How does a small protein hold on to a surface that is half greasy and half charged? This site, on a putative ribonuclease H-like domain-containing protein from Rosa chinensis, poses that problem. It combines a strand, whose backbone can pair with another strand, with a helix that shows small and oily side chains. Aromatic residues sit close to an acidic one, so a binder must bring grease and polarity to the right places. Nothing here has been tested at the bench: the structures and the verdicts on binding are all a model's predictions.

Target sequence: MLCLNVDGAYVPSLQQGGIGGVLHNEKGEFIVGFAYRVPNVSSAYHTELLDIKSGLEIIQALGITNVALMSDCLEAVKAVTADDQDFSPLGTIVEEIKGLLGELHSIGIHHAYRTANHVAHRLAGFGFDSNIHMEWFFQAPEYGLDALQYDLII

The starting binder has 63 residues. Its first strand lies along the target's strand, from His133 to Phe137, and its second helix covers the target's helix and Phe138.

Starting binder: RGEPYVMEFFLPSGAVVPFPLESRENARERIEEFLREVRETLSPEEAELVEKVIRAFEARLLQ

A model of the two together, with the target as the first chain:
């Protein structure tokens, strides 16, 4: 079972955010990471939905299966796992995510406590601050290695 | 799409290979040039790892 942790950082004054995610195996070995800025977001919830969507799109592109996606946003987890169509203002994004989940194999979405999500949180901050769309493969960048080990201990 | 896009490959050998793409205008040329360099400088096993990822992302990179 591979684990994909996502976290979004929302900046209300700018209506922008940063998104970040990290895929690792059961031993905590890094596989893929991503980070970038997202414009035109209205809330932390909106930012997290985009983060989830981005993570699933990477999983789909790489043909990866058997993944647990972990988000610390309970509202987003509940929305994308609900049976009924979402008619809320962000329902279009929610339904797009549900469509991706239907196309993917062995993908589950779960709530994680914030304390188990430090790498994704750090990457979201990097994505916002740098305004560079980054993807990292096979091993973690040096500045993220200590956070990954911390998440595995806790 | 104004922001710079960068993929970084951290390989088992310890090699770190960046693929920057500042503009989509010549993305196909940049991909093929990059993969030629990768095949010439990395082991066949590591080159295949990099190429598999690049080809998996090709549709996104060519947009």
């Amino acid at each position: 079972m591979l684990c994909l942790n996502v976290d979004g950082a929302y900046v209300p004054s700018l209506q922008q955010g940063g998104i970040g995610g990290v895929l690792h195996n059961e031993k905590g070995e890094f596989i893929v990471g991503f980070a970038y800025r997202v414009p035109n977001v209205s809330s932390a919830y909106h930012t997290e939905l985009l983060d989830i969507k981005s993570g699933l799109e990477i999983i789909q592109a790489l043909g990866i299966t058997n993944v647990a996606l972990m988000s610390d946003c309970l509202e987003a987890v509940k929305a994308v796992t609900a049976d009924d169509q979402d008619f809320s203002p962000l329902g279009t994004i929610v339904e797009e995510i549900k469509g991706l989940l239907g196309e993917l194999h062995s993908i589950g979405i779960h709530h994680a406590y914030r304390t188990a999500n430090h790498v994704a949180h750090r990457l979201a901050g990097f994505g916002f601050d740098s305004n560079i769309h980054m993807e990292w493969f096979f091993q973690a960048p040096e500045y993220g290695l200590d956070a990954l080990q911390y998440d595995l201990i806790i | 799409r104004g922001e710079p896009y960068v993929m970084e490959f951290f390989l088992p050998s310890g090699a770190v290979v960046p693929f920057p793409l500042e503009s989509r205008e010549n993305a196909r040329e940049r991909i093929e040039e990059f993969l030629r360099e990768v095949r010439e400088t990395l082991s066949p096993e590591e080159a295949e790892l990099v190429e598999k990822v690049i080809r998996a992302f090709e549709a996104r990179l060519l947009q």

### Round 1: F9W + F10W + L49W + R60N

On the binder's first strand, Phe9 packs on the target's Phe137 and Phe138, while Phe10 packs on Trp136, Gln139 and Pro141 and pairs its backbone with Phe137. On the second helix, Leu49 packs on Phe138 and Arg60 forms a salt bridge with Glu135. What happens when three of these become tryptophan and the arginine becomes asparagine?

Result: The variant is a far poorer predicted binder, and the incumbent stays. The model finds no placement it trusts, so there are no new contacts to read. Tryptophan's bulk may be hard to fit three times over, and asparagine has no charge to offer Glu135, but the four swaps can't be separated.

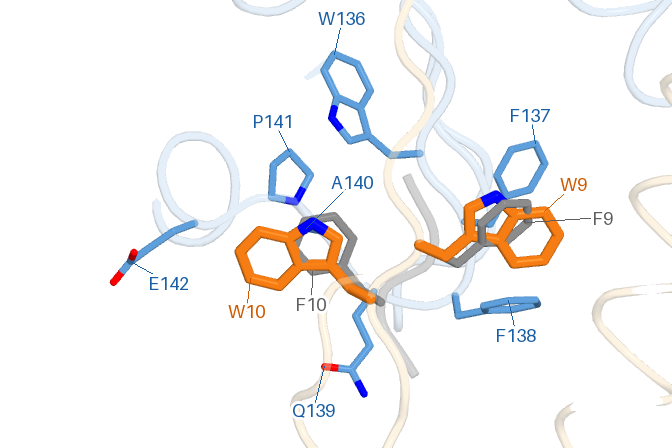
F9W and F10W near the target's Trp136, Phe137, Phe138 and Pro141, with the variant laid onto the earlier pose; old side chains are gray, new ones orange and target residues blue. These views use one predicted model apiece and draw its polar contacts as dashes; some don't hold up in repeat predictions, and the text doesn't count them.

### Round 2: E8Q + F10S + L11E + F57Y

Glu8, on the first strand, packs on the target's Met134 and Trp136, hydrogen-bonds to Trp136, and pairs its backbone with Glu135 and Phe137. Phe10 is as before, and Leu11 packs on Phe138. Phe57, on the second helix, covers Ile58, Ala61, Leu62 and Phe137. Can this strand and helix take more polarity?

Result: This is a far poorer predicted binder than the incumbent, which is kept. Again the modelled complex is too uncertain to give contacts. F10S and L11E both remove oily surface that faced aromatic residues, a plausible cause, though the swaps came together.

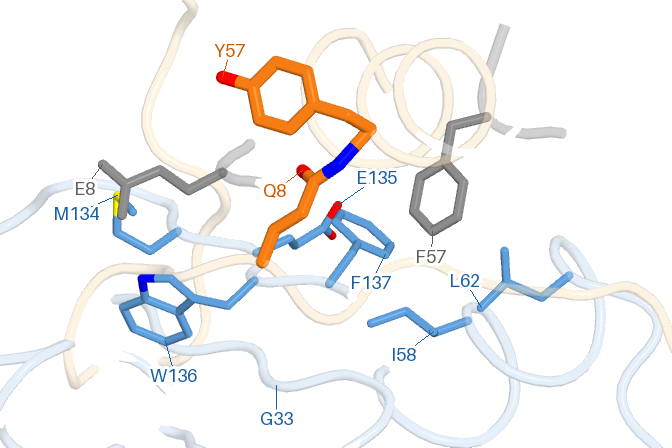
E8Q and F57Y near the target's Leu62, Met134, Glu135, Trp136 and Phe137, with the variant laid onto the earlier pose.

### Round 3: E22P

Glu22 sits in a binder loop and has no lasting contact with the target. Does a rigid proline there matter?

Result: Hardly at all; the two are about equal as predicted binders, and the incumbent stays. Pro22 doesn't touch the target either, which fits the flat outcome.

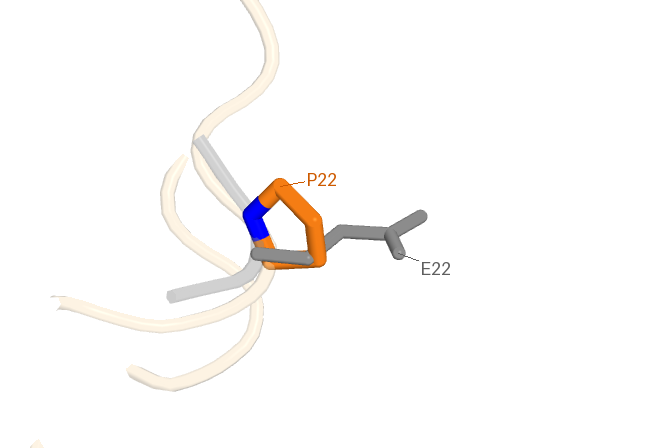
E22P in its binder loop, with no target residue close enough to be drawn.

### Round 4: V6I + E8S

Val6, on the first strand, packs on the target's Met134 and pairs its backbone with His133 and Glu135. Glu8 has the contacts described in round 2. One swap adds a little grease; the other trades an acid for a small hydroxyl. How do they net out?

Result: The pair is a poorer predicted binder, so the incumbent holds. Both residues keep their backbone pairing. Ile6 now packs on Ile132 instead of Met134, and Ser8 still packs on Trp136 but loses Met134 and the hydrogen bond to Trp136. Serine's shorter side chain probably reaches less, though the V6I swap may share the blame.

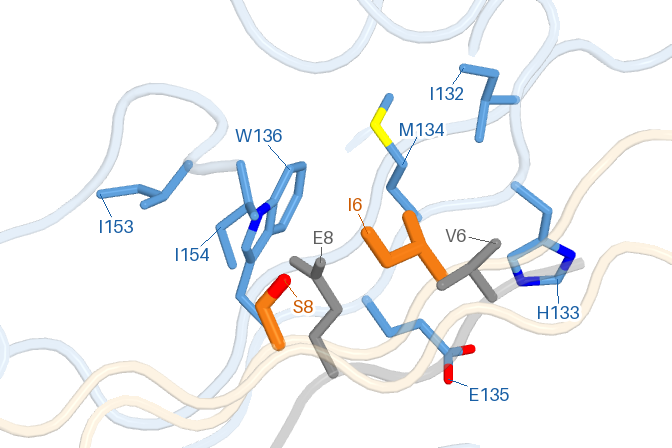
V6I and E8S near the target's Ile132, Met134, Glu135 and Trp136.

### Round 5: P20V

Pro20 lies on the binder's second strand, clear of the target. Can a swap there change the interface at all?

Result: It can. The variant is a poorer predicted binder, and the incumbent remains. Val20 makes no contact of its own, yet Tyr5 loses both its packing and its hydrogen bond at the target's Glu135. Phe57 lets go of Ala61, while Ala56 and Arg60 pick it up. The contacts don't show how position 20 causes this.

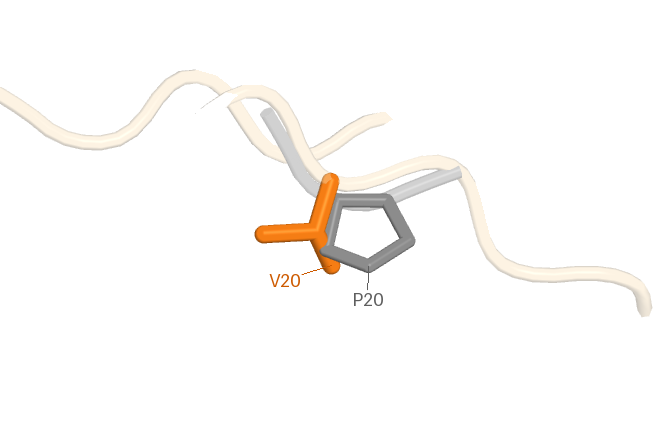
P20V on the binder's second strand, with no target residue close enough to be drawn.

### Round 6: Y5H + F9Y + A56I + F57R

Tyr5, on the first strand, packs on the target's His133 and Glu135 and hydrogen-bonds to Glu135. Phe9 packs on Phe137 and Phe138. On the second helix, Ala56 packs on Leu62, and Phe57 covers Ile58, Ala61, Leu62 and Phe137. Could a new arginine beside Glu135 repay the loss of an aromatic ring?

Result: Not in this company: the variant is a far poorer predicted binder, and the incumbent stays. Arg57 does form a salt bridge with Glu135 and packs on Ile58 and His133, but the whole pose shifts. His5 loses its contacts, Tyr9 trades Phe138 for Glu135, and Ile56 moves to Glu57 and Ala61. Backbone pairing by Pro4, and by Val6 with Glu135, also goes. One new charge pair probably can't offset so much lost packing and pairing.

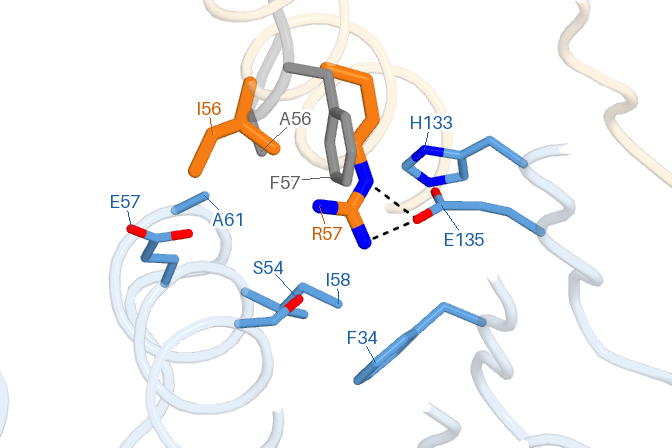
A56I and F57R near the target's Glu57, Ile58, Ala61, His133 and Glu135, with the old binder laid onto the new pose.

### Round 7: P4R + Y5F + A56S + R60K

Pro4, in the loop before the first strand, pairs its backbone with the target's His133. Tyr5 packs on His133 and Glu135 and hydrogen-bonds to Glu135, Ala56 packs on Leu62, and Arg60 holds its salt bridge with Glu135. All four swaps are fairly conservative in size or charge. Do they pass unnoticed?

Result: No, together they make a poorer predicted binder, and the incumbent is retained. Yet nearly every contact survives, including the salt bridge, now made by Lys60. Only the Tyr5 hydrogen bond is gone, and the contacts don't settle whether that accounts for the drop.

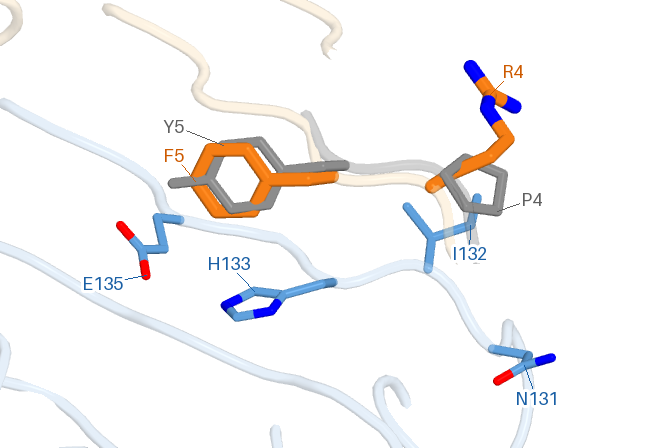
P4R and Y5F near the target's Asn131, His133 and Glu135.

### Round 8: V6I + R60Y

V6I returns, this time with a tyrosine in place of Arg60 and its salt bridge to the target's Glu135. Val6 still packs on Met134 and pairs its backbone with His133 and Glu135. Can an aromatic ring stand in for the charge?

Result: The variant is a far poorer predicted binder; the incumbent stays. Ile6 looks comfortable, packing on Ile132 and Met134 with its pairing intact. Tyr60 only grazes His133 and Glu135. An uncharged tyrosine can't form a salt bridge, which is the likelier source of the loss, though V6I isn't cleared.

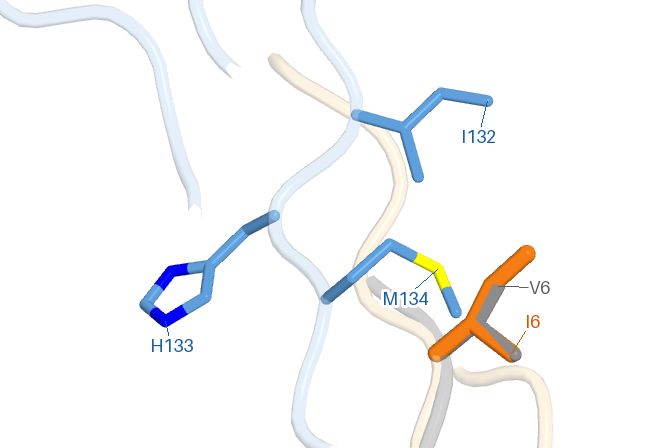
V6I near the target's Ile132, His133 and Met134.

### Round 9: P18R + L49H

Pro18, on the second strand, touches nothing on the target. Leu49, on the second helix, packs on Phe138. What follows if the first gains a charge and the second swaps grease for a polar ring?

Result: The pair is a better predicted binder and becomes the incumbent, carrying both swaps forward. Arg18 still makes no contact. His49 leaves Phe138 for Gln139 and Ile154, while Phe10 moves onto Phe138 and adds backbone pairing with Gln139. Glu8 loses Met134 and Phe9 loses Phe138. The gain can't be assigned to either swap.

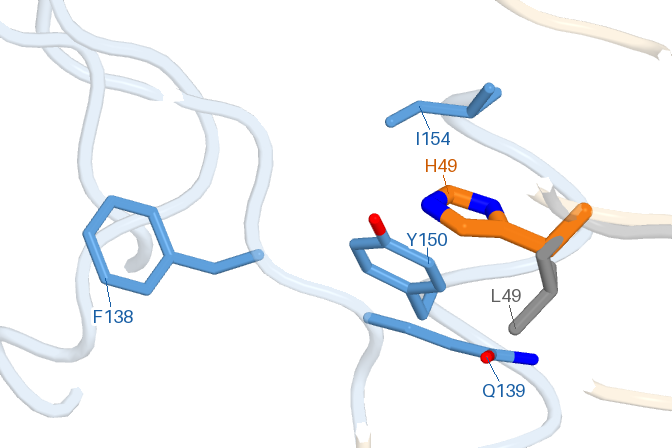
L49H near the target's Phe138, Gln139 and Ile154, with the old binder laid onto the new pose.

### Round 10: V17A + E22P + H49K + F57L

Val17, on the second strand, and Glu22, in a loop, are both free of the target. His49 packs on the target's Gln139 and Ile154, and Phe57 covers Ile58, Ala61, Leu62 and Phe137. Is a smaller residue at 57 too little, and a charge at 49 too much?

Result: This is a better predicted binder, and all four swaps join the incumbent. Lys49 packs on Phe138, and Leu57 keeps Leu62 and Phe137 but gives up Ile58 and Ala61. Phe9 regains Phe138, and Glu8 regains Met134. Leucine is still oily enough for this patch, but the contacts don't reveal which swap helps.

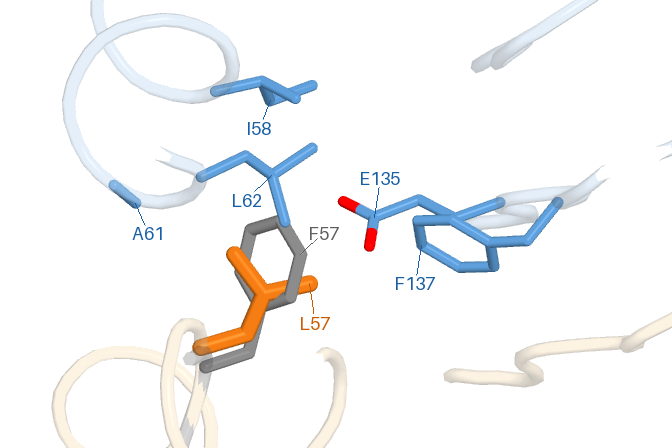
F57L near the target's Ile58, Ala61, Leu62 and Phe137.

### Round 11: E3K + Y5D + F9S + L57Q

Glu3, in the leading loop, only skims the target's Arg37, Asn131 and His133. Tyr5 packs on His133 and Glu135 and hydrogen-bonds to Glu135, Phe9 packs on Phe137 and Phe138, and Leu57 packs on Leu62 and Phe137. How much polarity can the interface absorb now?

Result: Not this much; the variant is a far poorer predicted binder, and the incumbent stays. The model can't place it reliably. Y5D puts an acid where the target already has Glu135, and like charges repel, but three other swaps are in play.

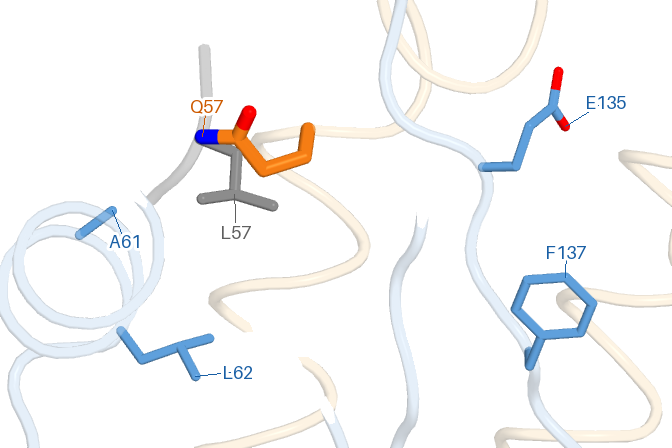
L57Q near the target's Ala61, Leu62, Glu135 and Phe137.

### Round 12: Y5D + E8D + K49Q + A56F

Tyr5 has the contacts just described. Glu8 packs on the target's Met134 and Trp136, pairs its backbone with Glu135 and Phe137, and hydrogen-bonds to Trp136 and Tyr143. Lys49 packs on Phe138, and Ala56 on Leu62. Does a larger ring at 56 compensate for the changes elsewhere?

Result: The combination is a far poorer predicted binder, leaving the incumbent in place. No dependable pose emerges. The acid at position 5 again faces Glu135, and phenylalanine is much bulkier than alanine; either could hurt, and neither is isolated.

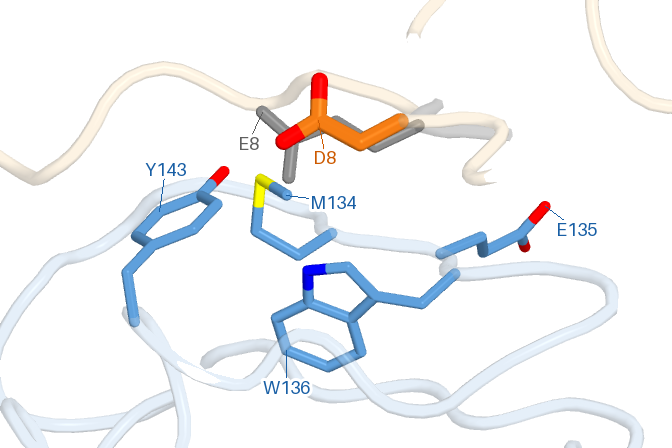
E8D near the target's Met134, Glu135, Trp136 and Tyr143, with the variant laid onto the earlier pose.

### Round 13: E3L + F9S

Glu3 still makes only slight contact with the target, while Phe9 packs on Phe137 and Phe138. Grease is added at the edge and removed from the strand. Which way does the balance tip?

Result: Sharply down: this is a far poorer predicted binder, and the incumbent is unchanged. The predicted complex is again unreliable. Serine is too small and polar to replace an aromatic ring against two phenylalanines, a likely cause, though E3L came with it.

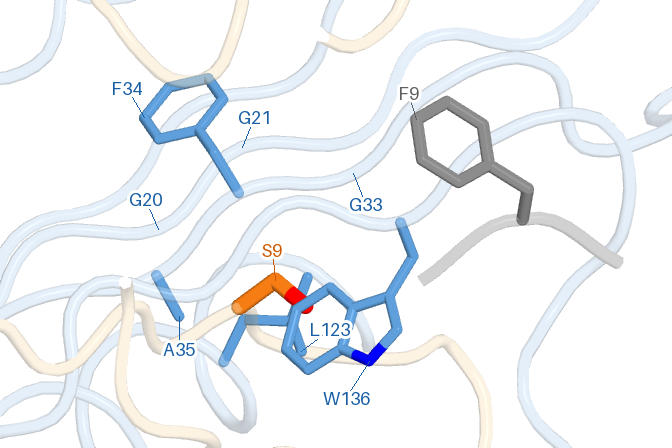
F9S near the target's Gly33, Phe34, Leu123 and Trp136, with the variant laid onto the earlier pose.

### Round 14: E3P + E8K

Glu3 skims Arg37, Asn131 and His133 on the target. Glu8 combines packing on Met134 and Trp136 with backbone pairing and hydrogen bonds to Trp136 and Tyr143. Does reversing the charge at position 8 keep what matters?

Result: Only in part. The variant is a poorer predicted binder, so the incumbent stays. Pro3 packs on Asn131, and Lys8 keeps its packing and backbone pairing but loses both other hydrogen bonds. That loss may explain the drop, if E3P is harmless.

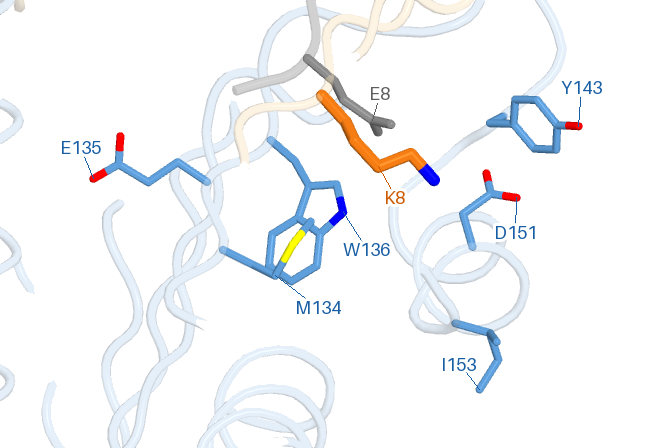
E8K near the target's Met134, Trp136, Tyr143 and Asp151.

### Round 15: P20V

The swap from round 5 comes back, now beside Ala17, Arg18, Pro22, Lys49 and Leu57. Pro20 still has no contact with the target. Should the answer be the same?

Result: It is not. Here P20V is a better predicted binder, and the incumbent takes it on. Val20 touches nothing, and no contact at the interface changes. The effect evidently depends on the rest of the binder, but the contacts don't say how.

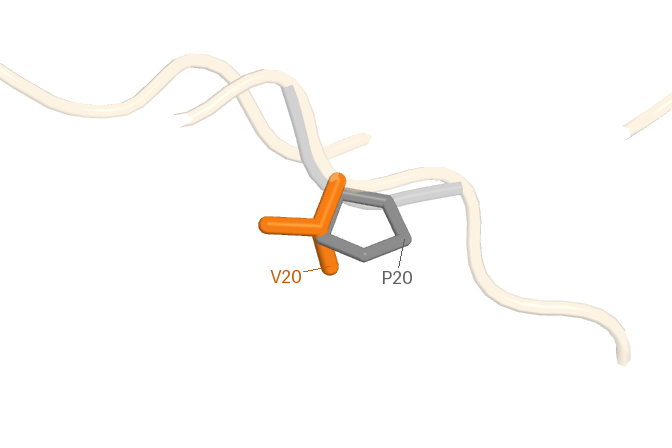
P20V in the updated binder, with no target residue close enough to be drawn.

### Round 16: L11E

Leu11, near the end of the first strand, packs on the target's Phe138. What does an acid do there when it is the only change?

Result: This single swap is a far poorer predicted binder, and the incumbent remains. The model loses its confident placement altogether. A charged side chain is a poor match for an oily aromatic ring, which probably explains the fall.

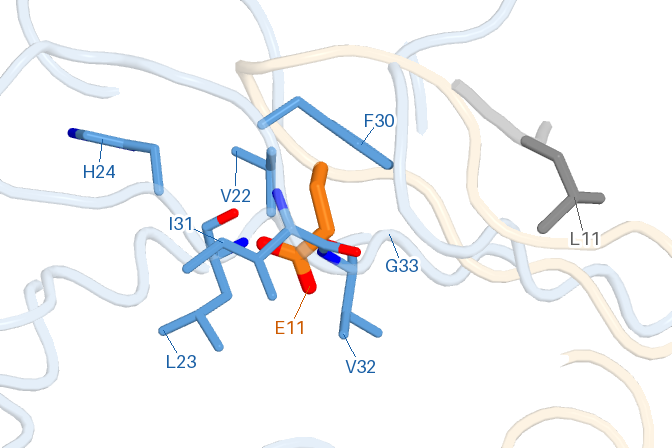
L11E near the target's Val22, His24, Phe30 and Val32, with the variant laid onto the earlier pose.

### Round 17: Y5F

Tyr5 packs on the target's His133 and Glu135 and hydrogen-bonds to Glu135. Phenylalanine keeps the ring but drops the hydroxyl. How much is that hydroxyl worth?

Result: Little, it seems: the two are about equal as predicted binders, and the incumbent stays. Phe5 packs on the same two residues without the hydrogen bond, so the ring probably does most of the work.

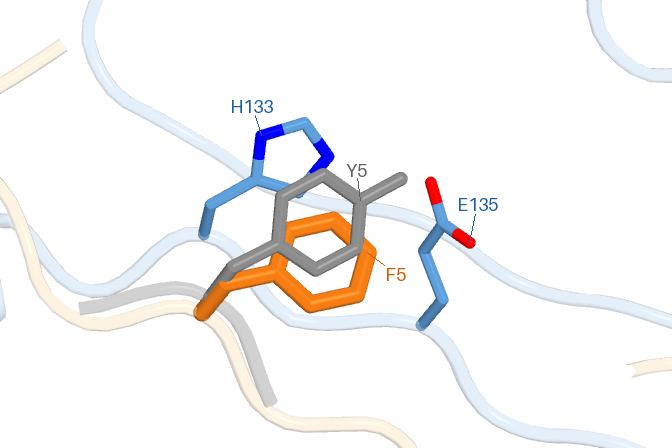
Y5F near the target's His133 and Glu135.

### Round 18: L57V

Leu57, on the second helix, packs on the target's Leu62 and Phe137. Valine is just as oily but shorter. Is oiliness enough?

Result: It isn't; L57V is a poorer predicted binder, and the incumbent holds. Val57 merely brushes Ala61 and loses both earlier partners, probably because it is too short to reach them.

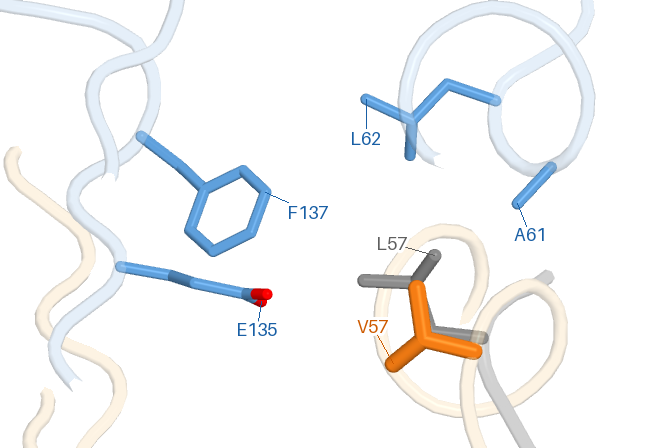
L57V near the target's Ala61, Leu62 and Phe137.

### Round 19: V6P + K49Q

Val6 packs on the target's Ile132 and Met134 and pairs its backbone with His133 and Glu135. Lys49 packs on Phe138. Can the strand accept a proline in its middle?

Result: The variant is a far poorer predicted binder, and the incumbent stays. No trustworthy pose is found. Proline is poorly suited to the backbone pairing between strands, the likelier culprit, but K49Q isn't ruled out.

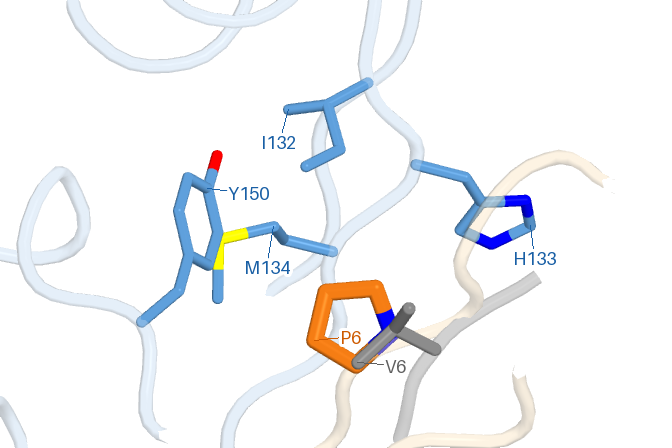
V6P near the target's Ile132, His133 and Met134.

### What this target wants

The incumbent after round 15 is the best design overall, and a far better predicted binder than the start. It carries V17A, P18R, P20V, E22P, L49K and F57L.

Final binder: RGEPYVMEFFLPSGAVARFVLPSRENARERIEEFLREVRETLSPEEAEKVEKVIRALEARLLQ

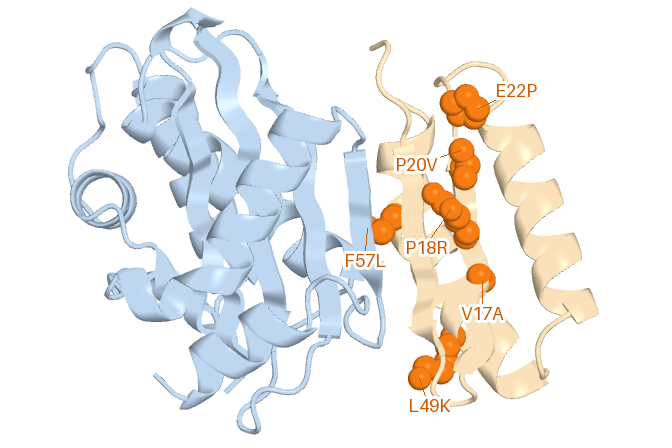
The whole final complex, with the target in pale blue, the binder in pale orange and the side chains that differ from the start as orange spheres.

The predictions favor a binder strand, residues 4 to 10, that pairs its backbone with the target from His133 to Phe137. Position 5 wants an aromatic ring, with or without the hydroxyl. Position 6 suits valine; isoleucine keeps the pairing but appears only in losing combinations, as does proline. Position 8 seems to want glutamate, since glutamine, serine, aspartate and lysine all lose, though never alone.

Positions 9 and 10 appear to need phenylalanine: every replacement falls in a losing group. Position 11 needs grease against Phe138, the clearest single-swap lesson here. On the helix, position 57 favors leucine, which reaches Leu62 and Phe137 where valine falls short. Position 56 seems to prefer small alanine, and position 60 a positive charge facing Glu135, both with the doubt that grouped swaps leave. Position 49 tolerates histidine or lysine, while tryptophan and glutamine appear only in failures.

What to avoid is acid against Phe138, polar residues in place of the strand's aromatics, and probably proline within the strand. Positions away from the target deserve attention too: P20V hurts in one background and helps in another, so such swaps are worth retrying as the design changes.